Q: A phenylalanine in one loop of the target, a DUF424 family protein from a Candidatus Woesearchaeota archaeon, meets a nanobody's CDR2. Both chains are numbered sequentially.

Target: MIFVKEHIHNNRKLLAICDGNLIGKIFEEGDKILNVSKNFYHGEPMFEKDILKLIEDNILLNIVGDESIKFALKNELIDKKGIIRIKNIPHAMLL

Starting nanobody: EVQLVESGGGVVQPGGSLRLSCVASRIPIRDNSMAWYRQTPGNQRDWLATINDEGETMYADSVKGRFTVSRDNAKNTVYLQMNSLRPEDTALYYCRDVTWGYWGQGTLVTVSS

Structure prediction before any mutation:
């Protein structure tokens, strides 16, 4: 399941989009840390069509997990070159 | 103005069943995802179940196997069948149009012996 949590950052909408099974976990690799904190990522599960309806031109995205990244790539929301992996967990942001 | 109106709440014994209804007005729901939430005093609303326009469903672990969400697009209505009710299911139950973000006013469910 893909979980979506809406935030407001500097008067812009931000969607935290995350694979549900990753929420609450911390991944470390070298000096890099991916903290999938509940407070930031534990929103509500949504179907992909409903997530797309939340997307607008000036939106910020923070996306974690294989399912969530696959959804974002399929819908051209992110560039493949912007994906960072920590313990093979993909993370991308649209700024 | 768009309204979502929940009904079917009441008092029931542990192990009992209730069926909640949510009737939408001034929007057709046939193309929308619809969801059920519940809230206890002093807490955030908890997501329970979602049904999309194609009839696919998702459930919170706390209600999976006991609650069933369904829809009747001809009646512009979504349902929550609640079985094997427990005292911890006592809450104000809300319907939501997930697609457009509308909320109902809620219907109270009390499970007590």
């Amino acid at each position: 399941m893909i979980f979506v949590k809406e935030h407001i950052h500097n008067n812009r909408k931000l969607l935290a989009i995350c694979d549900g099974n990753l929420i609450g976990k911390i991944f470390e690799e070298g000096d890099k840390i991916l903290n999938v904190s509940k407070n930031f990522y534990h929103g509500e599960p949504m179907f992909e069509k409903d997530i797309l309806k939340l997307i607008e031109d000036n939106i910020l995205l923070n996306i974690v997990g294989d399912e969530s990244i696959k959804f974002a790539l399929k819908n051209e929301l992110i560039d493949k070159k912007g994906i960072i992996r920590i313990k093979n967990i993909p993370h991308a942001m649209l700024l | 103005e768009v309204q979502l109106v929940e009904s079917g709440g009441g008092v029931v014994q542990p192990g009992g069943s209730l069926r909640l209804s949510c009737v939408a007005s001034r929007i057709p729901i046939r193309d929308n995802s619809m969801a059920w939430y519940r809230q206890t005093p002093g807490n955030q609303r908890d997501w329970l179940a979602t049904i999309n326009d194609e009839g696919e469903t998702m459930y919170a672990d706390s209600v999976k196997g006991r609650f069933t969400v369904s829809r009747d697009n001809a009646k512009n209505t979504v349902y929550l069948q609640m079985n094997s009710l427990r005292p911890e299911d006592t809450a104000l139950y809300y319907c939501r149009d997930v697609t457009w973000g509308y909320w109902g006013q809620g219907t109270l469910v009390t499970v007590s012996s």

What surrounds that residue?

A: The target's Phe47 follows Glu44, Pro45 and Met46 in the loop, with Met1 nearby and Lys49, Asp50 and Lys53 on a helix. Every structure and binding outcome here is a prediction, with no measurement behind it.

Q: The first nanobody mutant is Ser33→Asn/Thr50→Ile/Tyr59→Phe. Ser33, in CDR1, hydrogen-bonds to target Asp50; in CDR2, Thr50 rests on target Phe47 and Tyr59 grazes target Met1. Does the modelled complex tighten or loosen?

A: It loosens greatly, leaving no reliable pose. Larger side chains at 33 and 50 may disturb a close fit. The starting design stays.

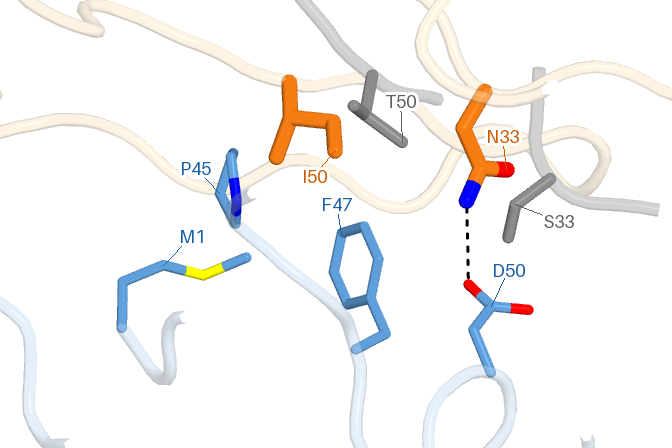
Thr50→Ile and Ser33→Asn near target Met1, Pro45, Phe47 and Asp50, with old side chains gray, new ones orange and target residues blue. In every panel, a dashed line is a polar contact in that particular model; the text counts only contacts that most of the models share.

Q: Ser33→Tyr/Thr50→Gln/Asp53→Arg changes the same Asp50 and Phe47 contacts, plus CDR2's salt bridge to target Lys49. Is it predicted to bind less well than the start?

A: Yes, much weaker binding is predicted, and the placement is uncertain. Arginine would put a positive charge beside that lysine, a plausible cost.

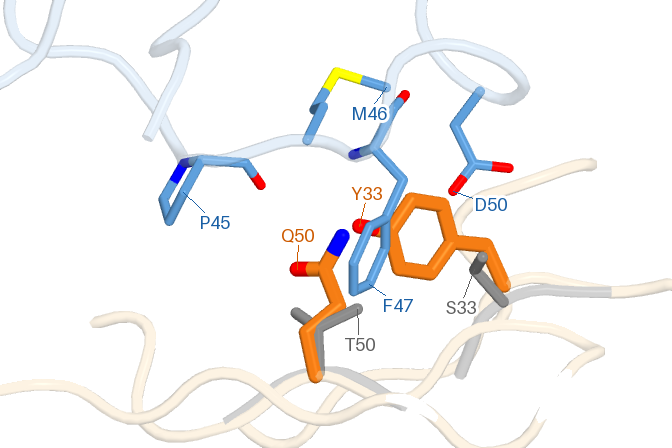
Ser33→Tyr and Thr50→Gln, overlaid on the earlier pose, near target Pro45, Met46, Phe47 and Asp50.

Q: Asn52 lies against target Phe47, Met58 spans target Met1, Pro45, Met46 and Phe47, and CDR3's Arg96 forms a salt bridge with target Glu44. Is Asn52→Met/Met58→Ala/Arg96→Tyr predicted to be enhancing, neutral or detrimental?

A: Strongly detrimental, with no convincing complex. Alanine probably cannot cover methionine's nonpolar patch, and tyrosine lacks arginine's charge.

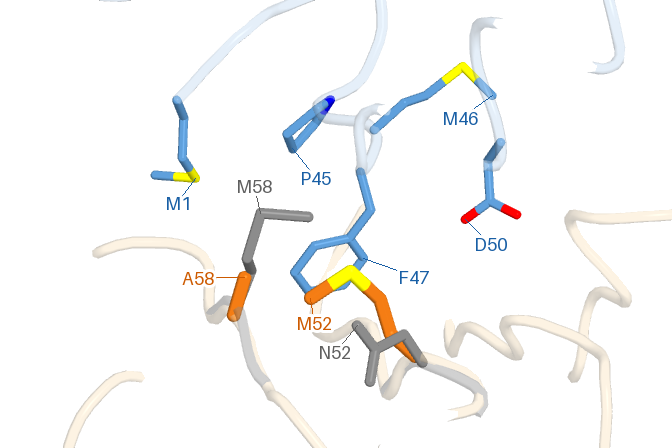
Met58→Ala and Asn52→Met, overlaid on the earlier pose, near target Met1, Pro45, Met46, Phe47 and Asp50.

Q: Asp31 in CDR1 brushes target Lys53, Glu56 in CDR2 leans on target Phe47, and Tyr59 grazes target Met1. How's predicted binding affected by Asp31→Glu/Glu56→Asp/Tyr59→Arg?

A: Positively. Each new residue keeps its predecessor's contact, so the contacts don't explain the gain. This becomes the best design so far.

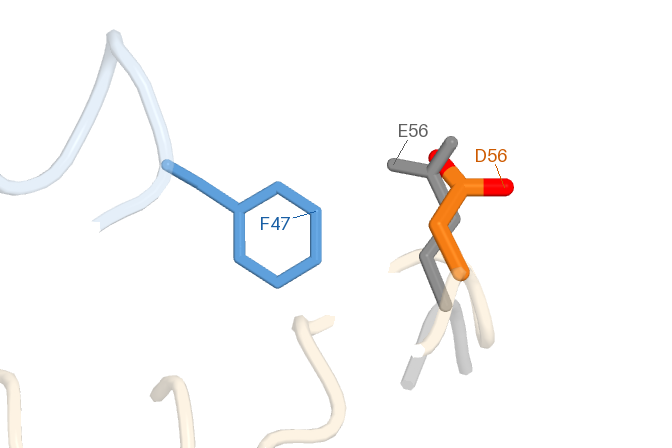
Glu56→Asp beside target Phe47.

Q: Arg30 and Gly55 have no stable target contact, and Glu31 brushes target Lys53. Does Arg30→Lys/Glu31→Asp/Gly55→Asp tighten or loosen the modelled complex?

A: It loosens it, so these mutations are dropped. The contacts are unchanged. Perhaps CDR2 prefers glycine's flexibility at 55, but that is a guess.

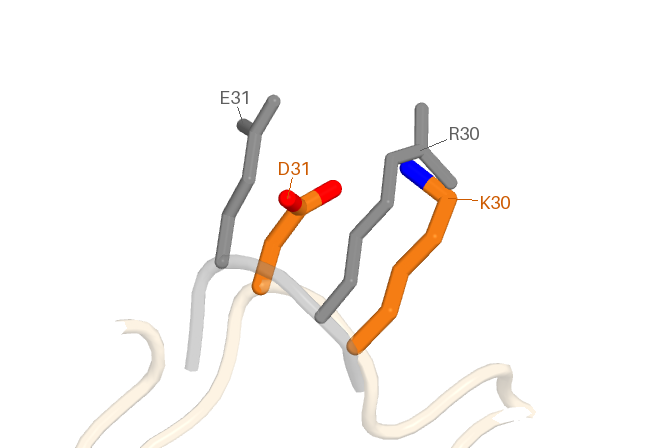
Glu31→Asp and Arg30→Lys, with no target residue close enough to draw.

Q: Ser33 bonds to target Asp50, Asp53 pairs with target Lys49, and CDR3's Thr99 touches target Lys53. Is Ser33→Gly/Asp53→Glu/Thr99→Leu expected to bind less well than the best design so far?

A: Yes, far weaker binding is predicted, with no dependable pose. Glycine and leucine both remove hydroxyls, and glutamate's extra length may misplace its charge.

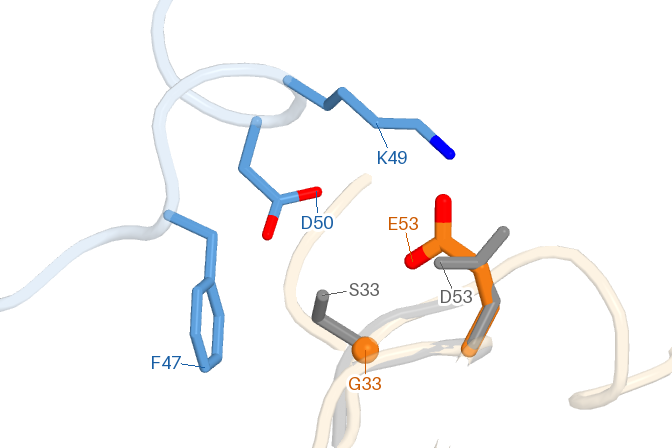
Asp53→Glu and Ser33→Gly, overlaid on the earlier pose, near target Phe47, Lys49 and Asp50.

Q: Ser33 bonds to target Asp50, Thr50 rests on target Phe47, and Thr57 just reaches that ring. How would you classify the predicted effect of Ser33→Gln/Thr50→His/Thr57→Ser?

A: Detrimental. The nanobody shifts: Gln33 packs against target Asp50 and bonds to its backbone, His50 bonds to target Glu44 and touches Met46, and Ser57 has no steady contact. Binder Gln44 and Asn52 gain hydrogen bonds to target Asn39 and Asp50 respectively, while binder Trp47 trades target Met1 for Glu44. Positions 50, 52 and 56 all leave target Phe47, which suggests that new hydrogen bonds don't repay the lost packing.

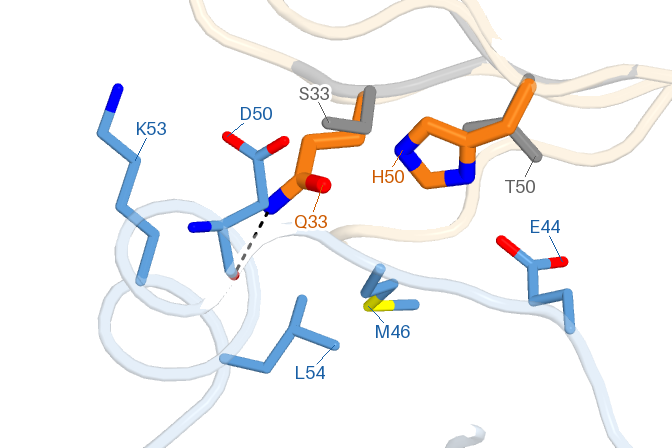
Ser33→Gln and Thr50→His, with the old binder overlaid on the new pose, near target Glu44, Met46, Asp50, Lys53 and Leu54.

Q: Asp53 pairs with target Lys49, Met58 covers the nonpolar patch, and CDR3's Val98 touches target Asp50. What does Asp53→Gln/Met58→Trp/Val98→Asn do to predicted binding?

A: It weakens it sharply, and no pose is trustworthy. Glutamine cannot form the salt bridge, and rigid tryptophan may not fit where flexible methionine does.

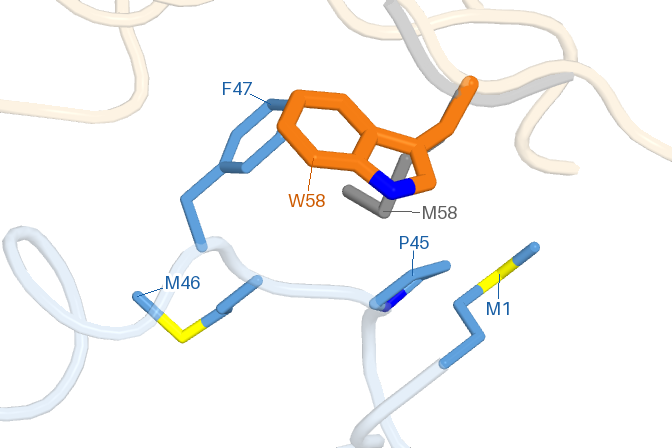
Met58→Trp, overlaid on the earlier pose, near target Met1, Pro45, Met46 and Phe47.

Q: Asn52→Gln/Asp53→Glu/Val98→Arg alters contacts with target Phe47, Lys49 and Asp50, respectively. Is the computed complex tighter or looser?

A: Much looser, with no settled arrangement. All three side chains grow longer, so crowding could outweigh any attraction between arginine and the target's acids.

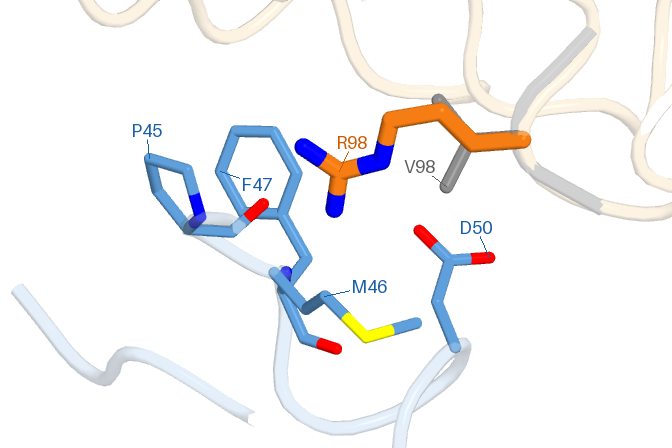
Val98→Arg, overlaid on the earlier pose, near target Pro45, Met46, Phe47 and Asp50.

Q: Asn52 and Asp56 flank target Phe47, while Arg96 packs and pairs with target Glu44. Would one expect Asn52→Thr/Asp56→Glu/Arg96→Asn to bind less well?

A: Yes, far less well in the model, and its pose is doubtful. Glu56 is compatible with the starting complex, so suspicion falls more on the lost salt bridge or the change at 52.

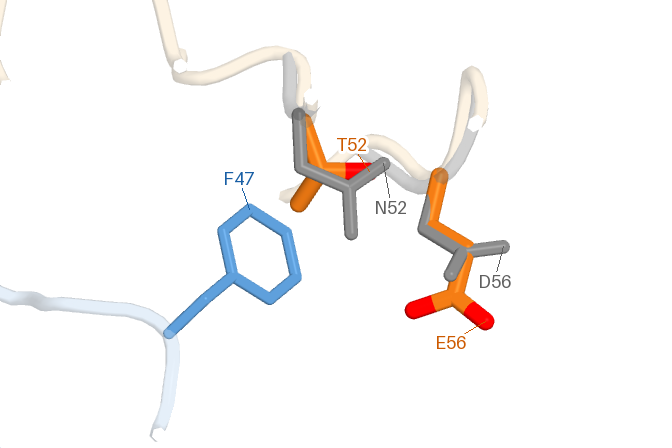
Asn52→Thr and Asp56→Glu, overlaid on the earlier pose, beside target Phe47.

Q: Ser33→Phe/Thr50→Val/Arg96→Asn replaces partners of target Asp50, Phe47 and Glu44, respectively. Enhancing, neutral or detrimental in the model?

A: Severely detrimental, without a credible pose. Valine nearly matches threonine's shape, but the other mutations remove a hydrogen-bond donor and a positive charge that face target acids, the likelier costs.

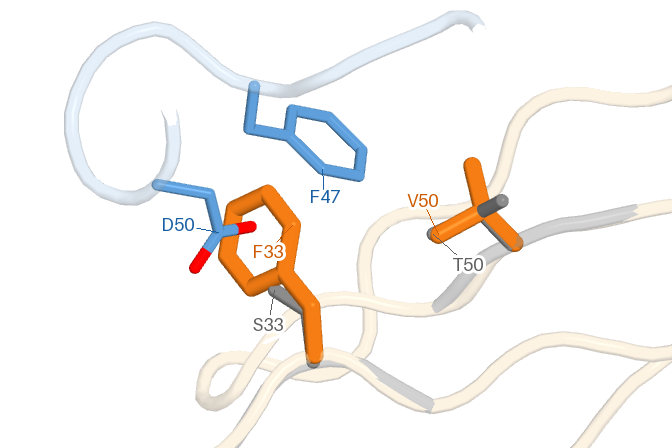
Ser33→Phe and Thr50→Val, overlaid on the earlier pose, near target Phe47 and Asp50.

Q: Ser33 and Asp53 hold target Asp50 and Lys49, and Met58 covers the nonpolar patch. How does predicted binding respond to Ser33→His/Asp53→Gln/Met58→Ile?

A: Very negatively, and the nanobody cannot be placed with confidence. Both polar contacts are disturbed, and isoleucine, though hydrophobic, may lack methionine's reach.

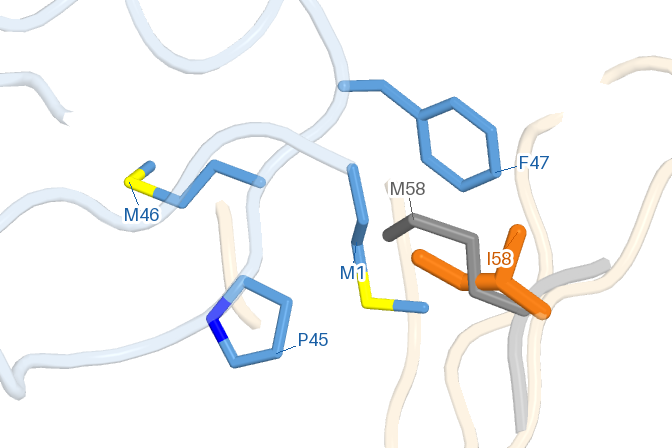
Met58→Ile, overlaid on the earlier pose, near target Met1, Pro45, Met46 and Phe47.

Q: Ser33 and Val98 meet target Asp50, and Asp56 meets target Phe47. Does Ser33→Gly/Asp56→Gly/Val98→Thr tighten or loosen the predicted complex?

A: It loosens it greatly, and the geometry is uncertain. The glycines remove contacting side chains and may make the loops floppier, so smaller is not necessarily safer.

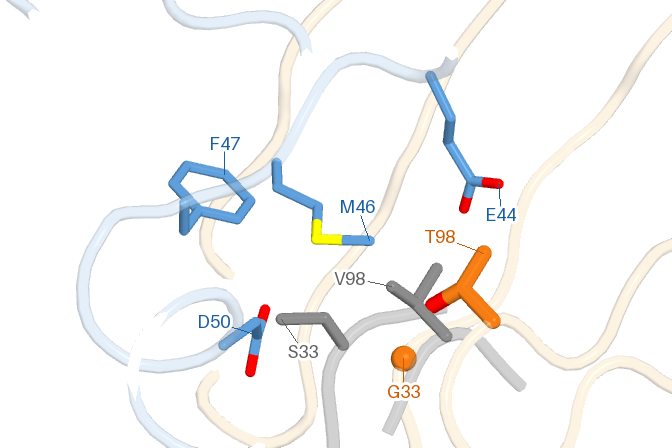
Val98→Thr and Ser33→Gly near target Glu44, Met46, Phe47 and Asp50.

Q: Asn32 in CDR1 and Trp100 in CDR3 make no lasting target contact, and Arg59 grazes target Met1. Is weaker binding predicted for Asn32→Asp/Arg59→Tyr/Trp100→Gly?

A: No, better binding is predicted, making this the best design so far. Tyr59 still grazes target Met1 and the other two stay clear, so any benefit is presumably indirect.

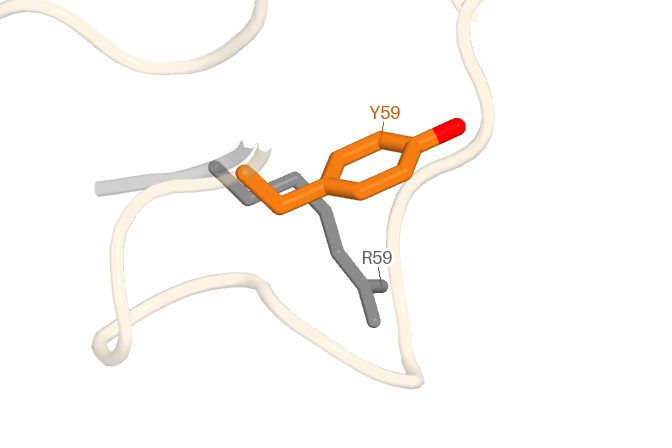
Arg59→Tyr, with no target residue close enough to draw.

Q: Glu31 brushes target Lys53, Ser33 bonds to target Asp50, and Asn52 lies against target Phe47. Which class does the prediction give Glu31→Asp/Ser33→Pro/Asn52→Leu?

A: Strongly detrimental, with no reliable docking. Proline cannot donate serine's hydrogen bond and may distort CDR1, while leucine could fit differently against the ring.

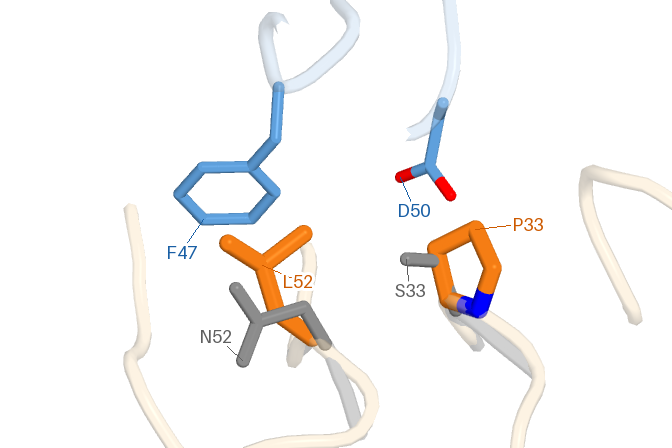
Asn52→Leu and Ser33→Pro, overlaid on the earlier pose, near target Phe47 and Asp50.

Q: Pro28 in CDR1 has no steady target contact, Glu31 brushes target Lys53, and Glu54 in CDR2 skims target Lys49. How's modelled binding affected by Pro28→Asn/Glu31→Asp/Glu54→Lys?

A: Positively, and this is now the best design so far. Asn28 stays clear, Asp31 still brushes target Lys53, and Lys54 has no stable contact, which leaves the gain unexplained. Glu31→Asp appears in both better and worse mutants, so it is unlikely to be decisive.

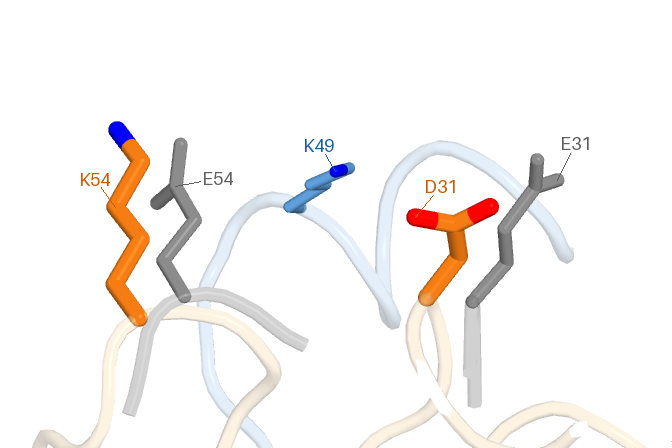
Glu31→Asp and Glu54→Lys near target Lys49.

Q: Met58 covers the nonpolar patch, Arg96 pairs with target Glu44, and Val98 now rests on target Glu44 and Met46. Does Met58→Gln/Arg96→Lys/Val98→Asn tighten or loosen the computed complex?

A: It loosens it greatly, leaving the pose unresolved. Two hydrophobic side chains turn polar, and lysine keeps the charge but perhaps not arginine's hydrogen-bonding geometry.

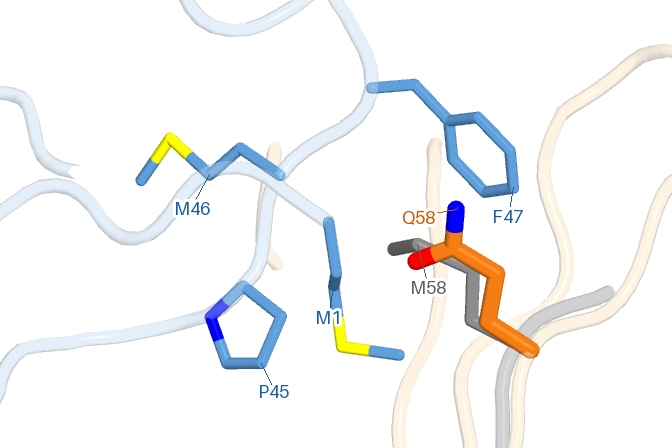
Met58→Gln, overlaid on the earlier pose, near target Met1, Pro45, Met46 and Phe47.

Q: Which design comes out best overall?

A: The one carrying Pro28→Asn/Asn32→Asp/Glu54→Lys/Glu56→Asp/Trp100→Gly, with positions 31 and 59 back at their starting residues. It is predicted to bind far better than the start, with a confidently modelled interface.

Final nanobody: EVQLVESGGGVVQPGGSLRLSCVASRINIRDDSMAWYRQTPGNQRDWLATINDKGDTMYADSVKGRFTVSRDNAKNTVYLQMNSLRPEDTALYYCRDVTGGYWGQGTLVTVSS

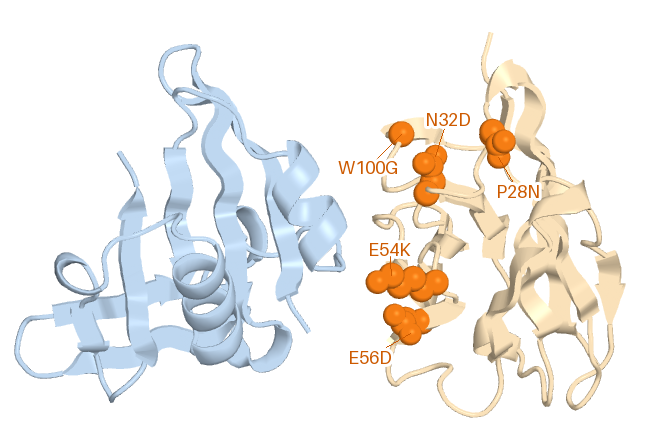
The whole final complex, with the target pale blue, the binder pale orange and side chains that differ from the start as orange spheres.

Q: What does this target want from a binder?

A: The predictions favor close packing around target Phe47, supplied by the binder's compact Thr50, Asn52 and Asp56. Flexible, hydrophobic Met58 extends that cover across target Met1, Pro45 and Met46. Framework Trp47 adds packing on target Met1 and Pro45, and Val98 on target Glu44 and Met46.

Around this patch they favor matched polar partners: Arg96 and the hydroxyl of framework Tyr37 for target Glu44, the small hydroxyl side chains of Ser33 and Thr99 for target Asp50, and the short acid Asp53 for target Lys49. Thr99 also packs against target Lys53.

They disfavor bulk or loss of the hydroxyl at 33, reshaping 50, 52, 58 or 98, and replacing the charged residues at 53 and 96, even conservatively. Because mutations always come in groups, no single one is proven responsible. The predicted gains come from keeping that core and varying its edges.